# Edits to a minibinder against beta-hydroxyacyl-ACP dehydratase

The target is a bacterial beta-hydroxyacyl-ACP dehydratase.

Target sequence: MRFFLVDRILELEPPKRIVGVKNLSLAEEYLADHFPAYPVLPGVMMLEALVQTAAWLVRASTDFQKGLILLREARNVRYGSFVRPGGQLQMDVSAIEIGEAETRFKAVGRCEGQVAVQAKLTLEHLNVADEDANRADVDAALGPFWRERFQLVGGPQALGARPRTTTEHPSF

Starting binder: MRVLVVTIRDLDLRRTVNVIADPDDVEYDRPYFAYPLMTDRGVVFVFVYRRPDGTFYTKAYATGRRVVVSVEVREEDD

Structure prediction before any mutation:
Amino acid sequence: MRFFLVDRILELEPPKRIVGVKNLSLAEEYLADHFPAYPVLPGVMMLEALVQTAAWLVRASTDFQKGLILLREARNVRYGSFVRPGGQLQMDVSAIEIGEAETRFKAVGRCEGQVAVQAKLTLEHLNVADEDANRADVDAALGPFWRERFQLVGGPQALGARPRTTTEHPSF
Amino acid sequence: MRVLVVTIRDLDLRRTVNVIADPDDVEYDRPYFAYPLMTDRGVVFVFVYRRPDGTFYTKAYATGRRVVVSVEVREEDD
């Protein structure tokens, strides 16, 4: 079972920056029903939401040619305010250092302008074939899967909506 | 400076995730965080707690995954 925590990509500027959102609803409380000793509210998934947002930046920046994108390290992790059902977490992720096999990020999640979570992230990006040459078929399947989901979460629209730089002076 | 390091070893993927935070952010008898490690083969939640004596422990809940979790405080150079 997969939990997709990026509901929509709002801004996307490969390879540098992505902004996404997670809307929190009562439907996500089913995780608390599966773990009754630990009521898992949407707020406790805030770090994973940052990771999945960073992974979208990697996917877009590499033209979906990396089948696996995995967290290696989350550093300077801090939690601030909680985000309750009905709220929205805005994930703002910027690449700090981009390598062939891994990328480092500065990531902040905000609700109503207040920091709810922040971390520096290191994500590894590779193909299954890099570790098992007989499984290139898995990589071939993962690209189309993520491209289809990228459309669902508004990725192409966010990519086409890059901020413009005005080169004209205002007339007065 | 002192850092709290939570290490999550996924025995099925043969990978390690490190989560590094300020040990002073963890309050007595309240979980500092829950980190979901979500995969297509299961979910792992890791919660971090501080004892009254200032030491730390974790509780991990996993479905479909085999993990080893450790926690320590160590010094890091700035």

All structures and binding outcomes here are computed predictions, not measurements.

Mutant 1. P36V edits the binder's third strand, where Pro36 rests against Glu48 in a target helix. The mutant is predicted to bind more tightly than the starting binder and becomes the working design. Val36 contacts the target's Met45 instead, and the binder gains contacts with target Leu31 and Pro39, although its Met38 leaves Glu48 and its Val43 leaves Phe3. Valine probably helps because it suits a strand better than proline and offers a nonpolar surface to the methionine.

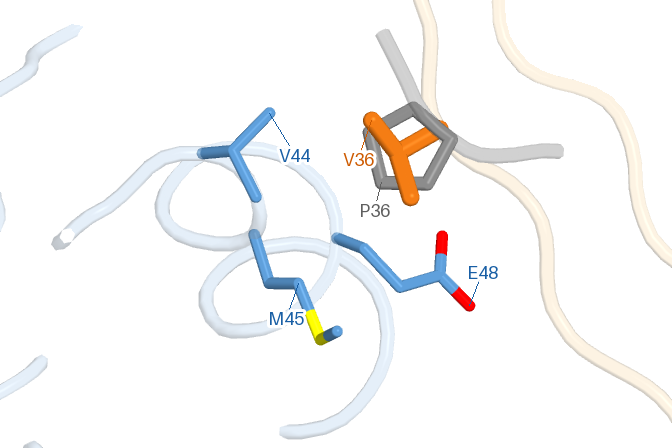
P36V is shown near target Val44, Met45 and Glu48, with the old side chain in gray, the new one in orange and target residues in blue. The close-ups each come from a single predicted structure, whose polar contacts are dashed; the text follows the consensus of the predictions, so the two can differ.

Mutant 2. F33M replaces a third-strand ring that lies against the target's Leu41, Val44 and Tyr79, at a position whose backbone also hydrogen-bonds to Tyr79. This mutant is predicted to bind far more weakly than the working design. Met33 keeps the hydrogen bond, but its side chain retains only Val44. A flexible chain probably cannot cover this hydrophobic patch as a broad ring does.

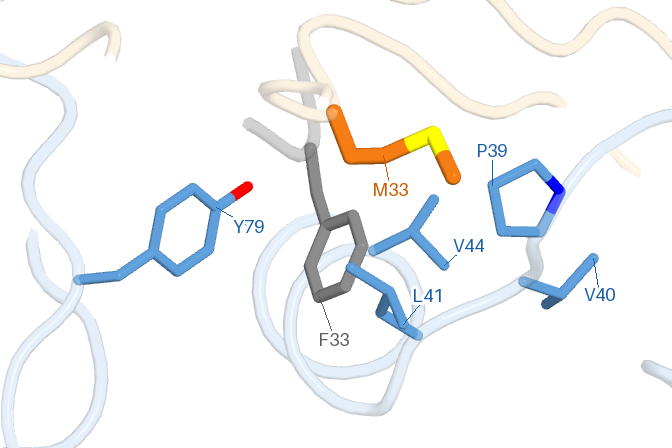
F33M is shown with target Pro39, Val40, Leu41, Val44 and Tyr79.

Mutant 3. Y61S removes a fifth-strand ring that touches Phe35 and Tyr38 in a target loop. Predicted binding is about the same, and the working design stays. Ser61 only grazes Phe35, and the backbone hydrogen bond between binder Asp40 and target Met1 disappears. The contacts do not explain why these losses cost so little.

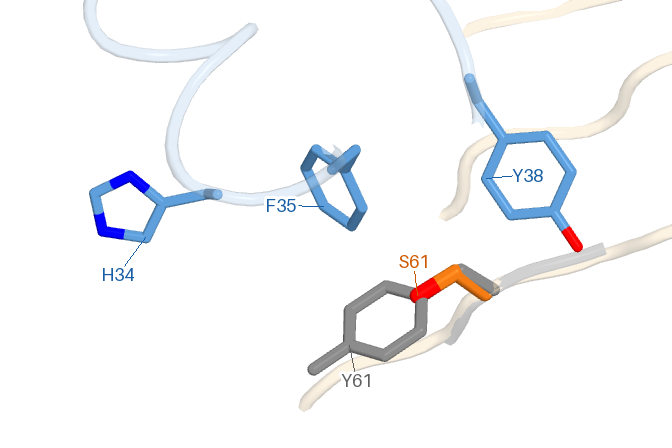
Y61S is shown with target His34, Phe35 and Tyr38.

Mutant 4. F33L puts a branched aliphatic residue in place of the ring that spans target Leu41, Val44 and Tyr79. The mutant is predicted to bind much worse and is dropped. Like methionine, leucine keeps Val44 and the backbone hydrogen bond but loses the side-chain contacts with Leu41 and Tyr79. Hydrophobicity alone seems insufficient without the ring's reach and shape.

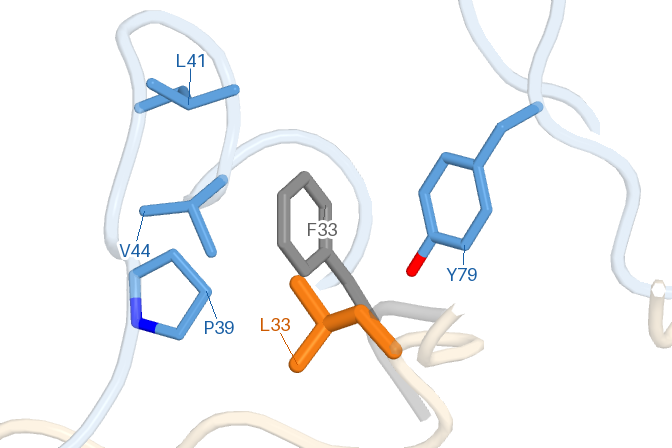
F33L is shown with target Pro39, Leu41, Val44 and Tyr79.

Mutant 5. A60F enlarges a fifth-strand residue that meets the target through a backbone hydrogen bond to Tyr38. Predicted binding is essentially unchanged, so the edit is not kept. Phe60 makes the same bond and nothing more, which suggests that this side chain has little to do with the interface.

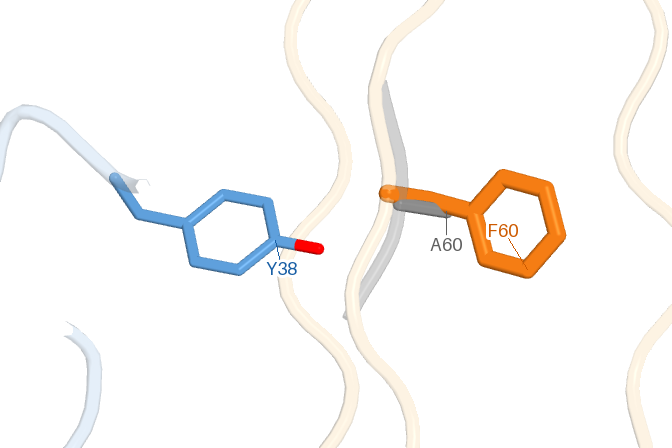
A60F is shown with target Tyr38.

Mutant 6. V17A trims a second-strand residue that sits against Leu71 on a target strand. The mutant is predicted to bind about as well as the working design, which keeps its valine. Ala17 just brushes target Leu71 and Arg72. Elsewhere, binder Arg15 draws against target Glu124, while binder Asp40 loses its backbone bond to Met1. The valine's contact appears to be a minor one.

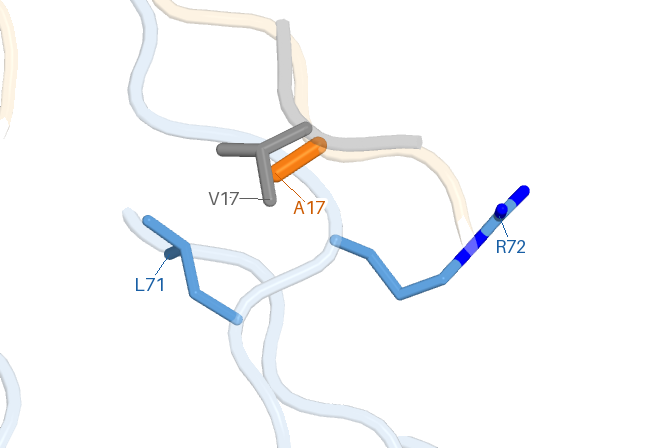
V17A is shown with target Leu71 and Arg72.

Mutant 7. Y61F takes the hydroxyl off the binder ring that touches target Phe35 and Tyr38. This mutant is predicted to bind more weakly and is set aside. Phe61 makes no lasting contact with the target, and the binder's Phe47 and Pro31 lose their contacts with Tyr38 and Pro39, respectively. A looser hold on that target loop may contribute, but the contacts do not settle why phenylalanine is costly where serine is tolerated.

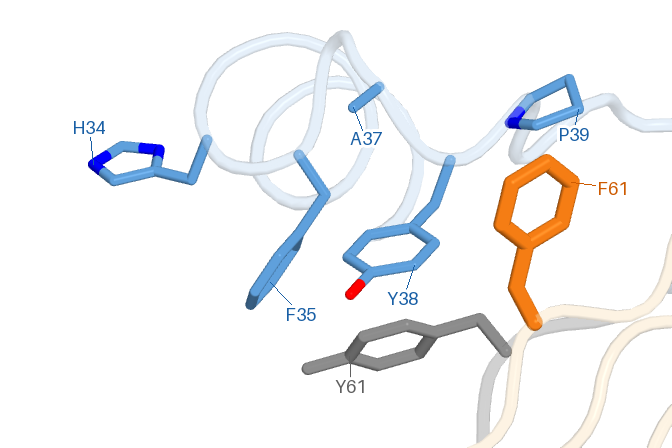
Y61F is shown with target His34, Phe35, Ala37, Tyr38 and Pro39.

Mutant 8. Y32M changes a binder loop residue that leans on target Tyr79 and hydrogen-bonds to the backbone of target Val77. There is no real change in predicted binding, and the working design stands. Met32 keeps the Tyr79 contact without the hydrogen bond, so that bond is probably dispensable.

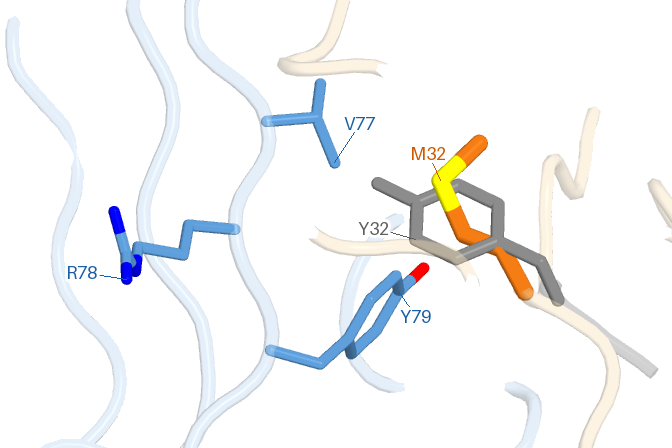
Y32M is shown with target Val77, Arg78 and Tyr79.

Mutant 9. R15Q neutralizes a second-strand arginine that lies along target Leu70 and forms salt bridges with target Glu124 and Glu131. The mutant is predicted to bind far worse and is not kept. Gln15 still touches Leu70, but the salt bridges are gone, as are binder Tyr61's contacts with Phe35 and Tyr38. The likely cause is the loss of a positive charge facing the acidic side chains.

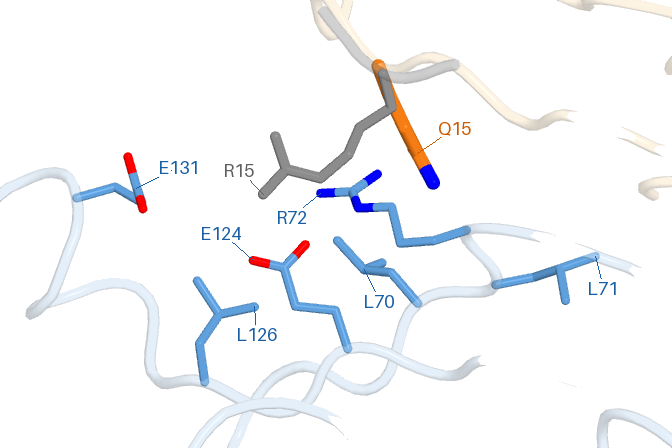
R15Q is shown with target Leu70, Leu71, Arg72, Glu124, Leu126 and Glu131.

Mutant 10. R15Y substitutes an aromatic residue for the same arginine, the partner of target Leu70, Glu124 and Glu131. It is predicted to bind more weakly, so Arg15 stays. Tyr15 loses those partners and only skims target Leu71 and Arg72. This again points to the charge, though the contacts leave open why tyrosine costs less than glutamine.

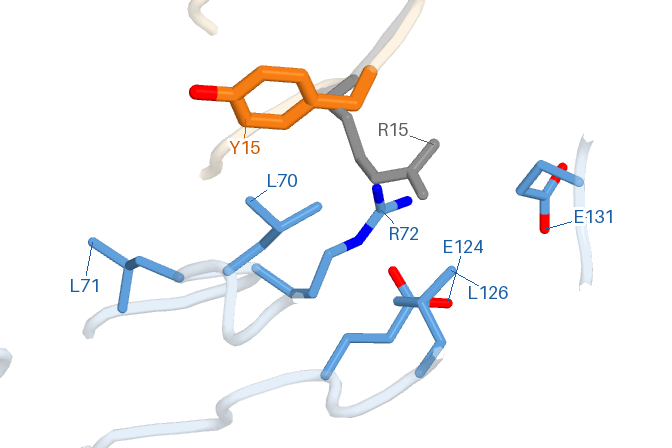
R15Y is shown with target Leu70, Leu71, Arg72, Glu124, Leu126 and Glu131.

Mutant 11. E76Y replaces a sixth-strand glutamate that forms a salt bridge with target Arg75. The result is predicted to bind much more weakly and is discarded. Tyr76 finds no stable partner on the target, and binder Asp40 loses its backbone bond to Met1. Other mutants shed that bond at no cost, so the missing charge pair is the likelier cause.

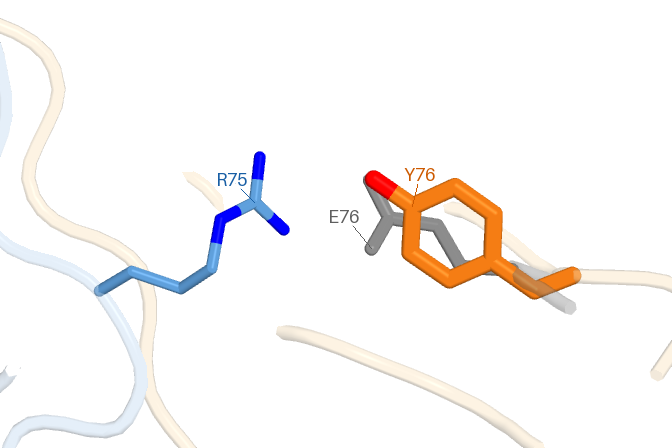
E76Y is shown with target Arg75.

Mutant 12. M38L alters a third-strand residue nestled among target Phe3, Leu31 and Met45. Predicted binding holds level, and the working design keeps methionine. Leu38 retains Phe3 and Met45 and trades Leu31 for Leu5 and Glu48. This mostly nonpolar site seems to accept either hydrophobic shape.

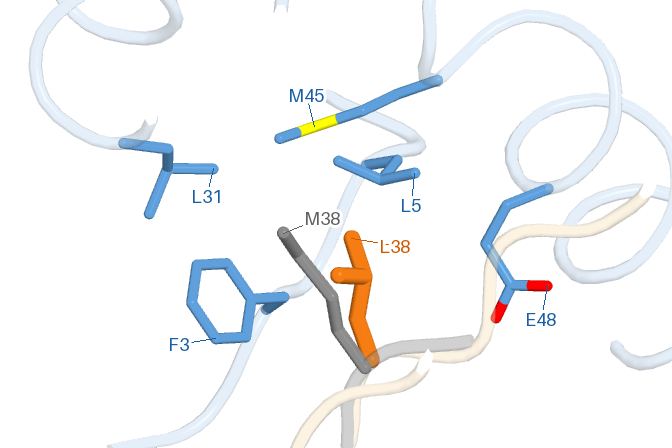
M38L is shown with target Phe3, Leu5, Leu31, Met45 and Glu48.

Mutant 13. A60E adds a charge at the binder position whose backbone bonds to target Tyr38. The mutant is predicted to bind neither better nor worse and is not carried forward. Glu60 has no persistent contact with the target, which suggests that even the backbone bond matters little.

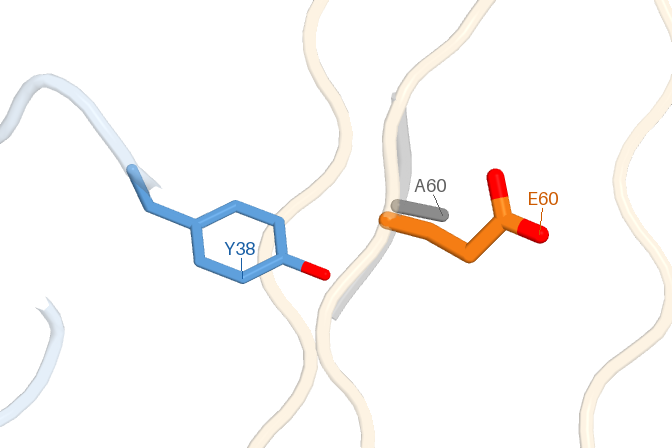
A60E is shown with target Tyr38.

Mutant 14. F33D swaps the ring that covers target Leu41, Val44 and Tyr79 for a small acid. This mutant is predicted to bind far worse, and Phe33 remains. Asp33 touches target Gly43, Val44 and Tyr79, keeps the backbone bond to Tyr79 and adds a hydrogen bond to Val44's backbone. Like the other replacements, it misses Leu41. The added bond probably cannot repay losing the ring and placing a charge on a nonpolar patch.

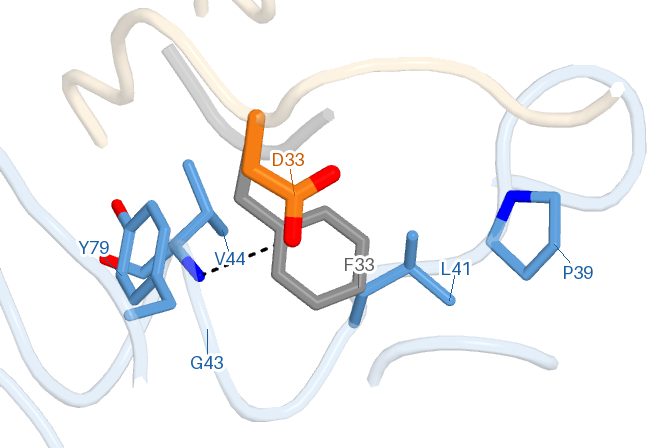
F33D is shown with target Pro39, Leu41, Gly43, Val44 and Tyr79.

Mutant 15. V36E puts an acid in place of the binder valine that contacts target Met45. It is predicted to bind much more weakly and is rejected. Glu36 still touches Met45 and hydrogen-bonds to its backbone, but it also presses against target Glu48. Repulsion between the acids and partial burial of the new charge are plausible causes.

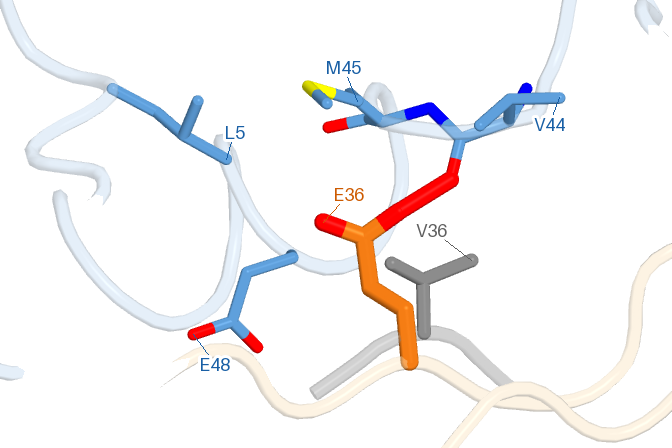
V36E is shown with target Leu5, Val44, Met45 and Glu48.

Mutant 16. Y32P replaces the loop tyrosine that contacts target Tyr79 and the backbone of Val77. The mutant is predicted to bind better and becomes the working design. Pro32 settles against target Leu41, and the adjoining binder strand shifts. Its Phe33 moves from target Val44 to Val77, Ala34 takes over the backbone bond to Tyr79, and Tyr35 reaches target Leu47. Since methionine here makes no difference, the gain probably comes from proline constraining the loop and reseating the strand.

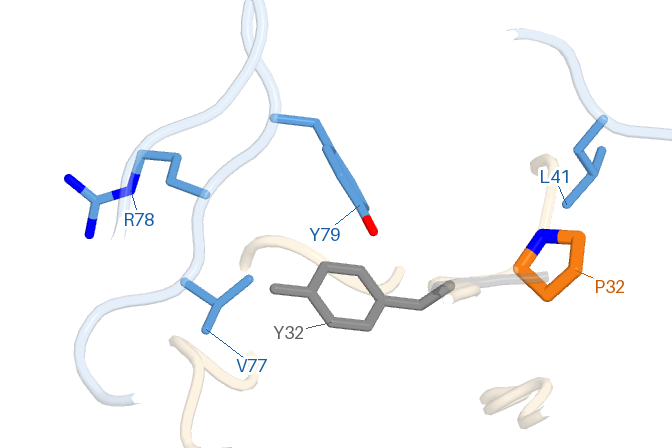
Y32P is shown with target Leu41, Val77, Arg78 and Tyr79.

The best design overall is P36V+Y32P, which is predicted to bind far more tightly than the starting binder and has a confidently modelled interface.

Final binder: MRVLVVTIRDLDLRRTVNVIADPDDVEYDRPPFAYVLMTDRGVVFVFVYRRPDGTFYTKAYATGRRVVVSVEVREEDD

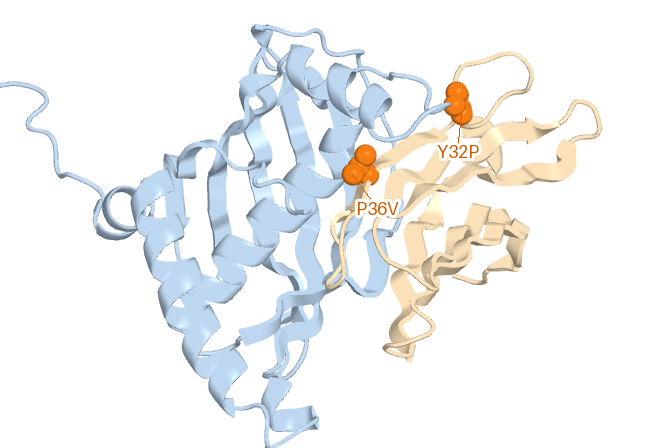
The final complex is shown with the target in pale blue, the binder in pale orange and the side chains that differ from the start as orange spheres.

For this target, the predictions favor a binder that combines backbone pairing, hydrophobic cover and complementary charges. In the final model, binder Asn18 and Ile20 pair with the target backbone from Arg72 to Val77, and Val36 pairs with Val44. On the binder, the predictions favor phenylalanine at 33, which ends up against target Val77 and Tyr79, with proline at 32 against Leu41. They also favor valine at 36 beside target Val44 and Met45, and either methionine or leucine at 38 near Phe3. The preferred charges are binder Arg15, facing target Glu131, and binder Glu76, facing target Arg75.

Binder positions 17 and 60 tolerate the substitutions tried, while 61 accepts tyrosine or serine but fares worse with phenylalanine. The predictions argue against giving up either the Arg15 or the Glu76 salt bridge, replacing Phe33 with an aliphatic or acidic residue, or placing an acid at 36 next to target Glu48, even when that acid gains a hydrogen bond.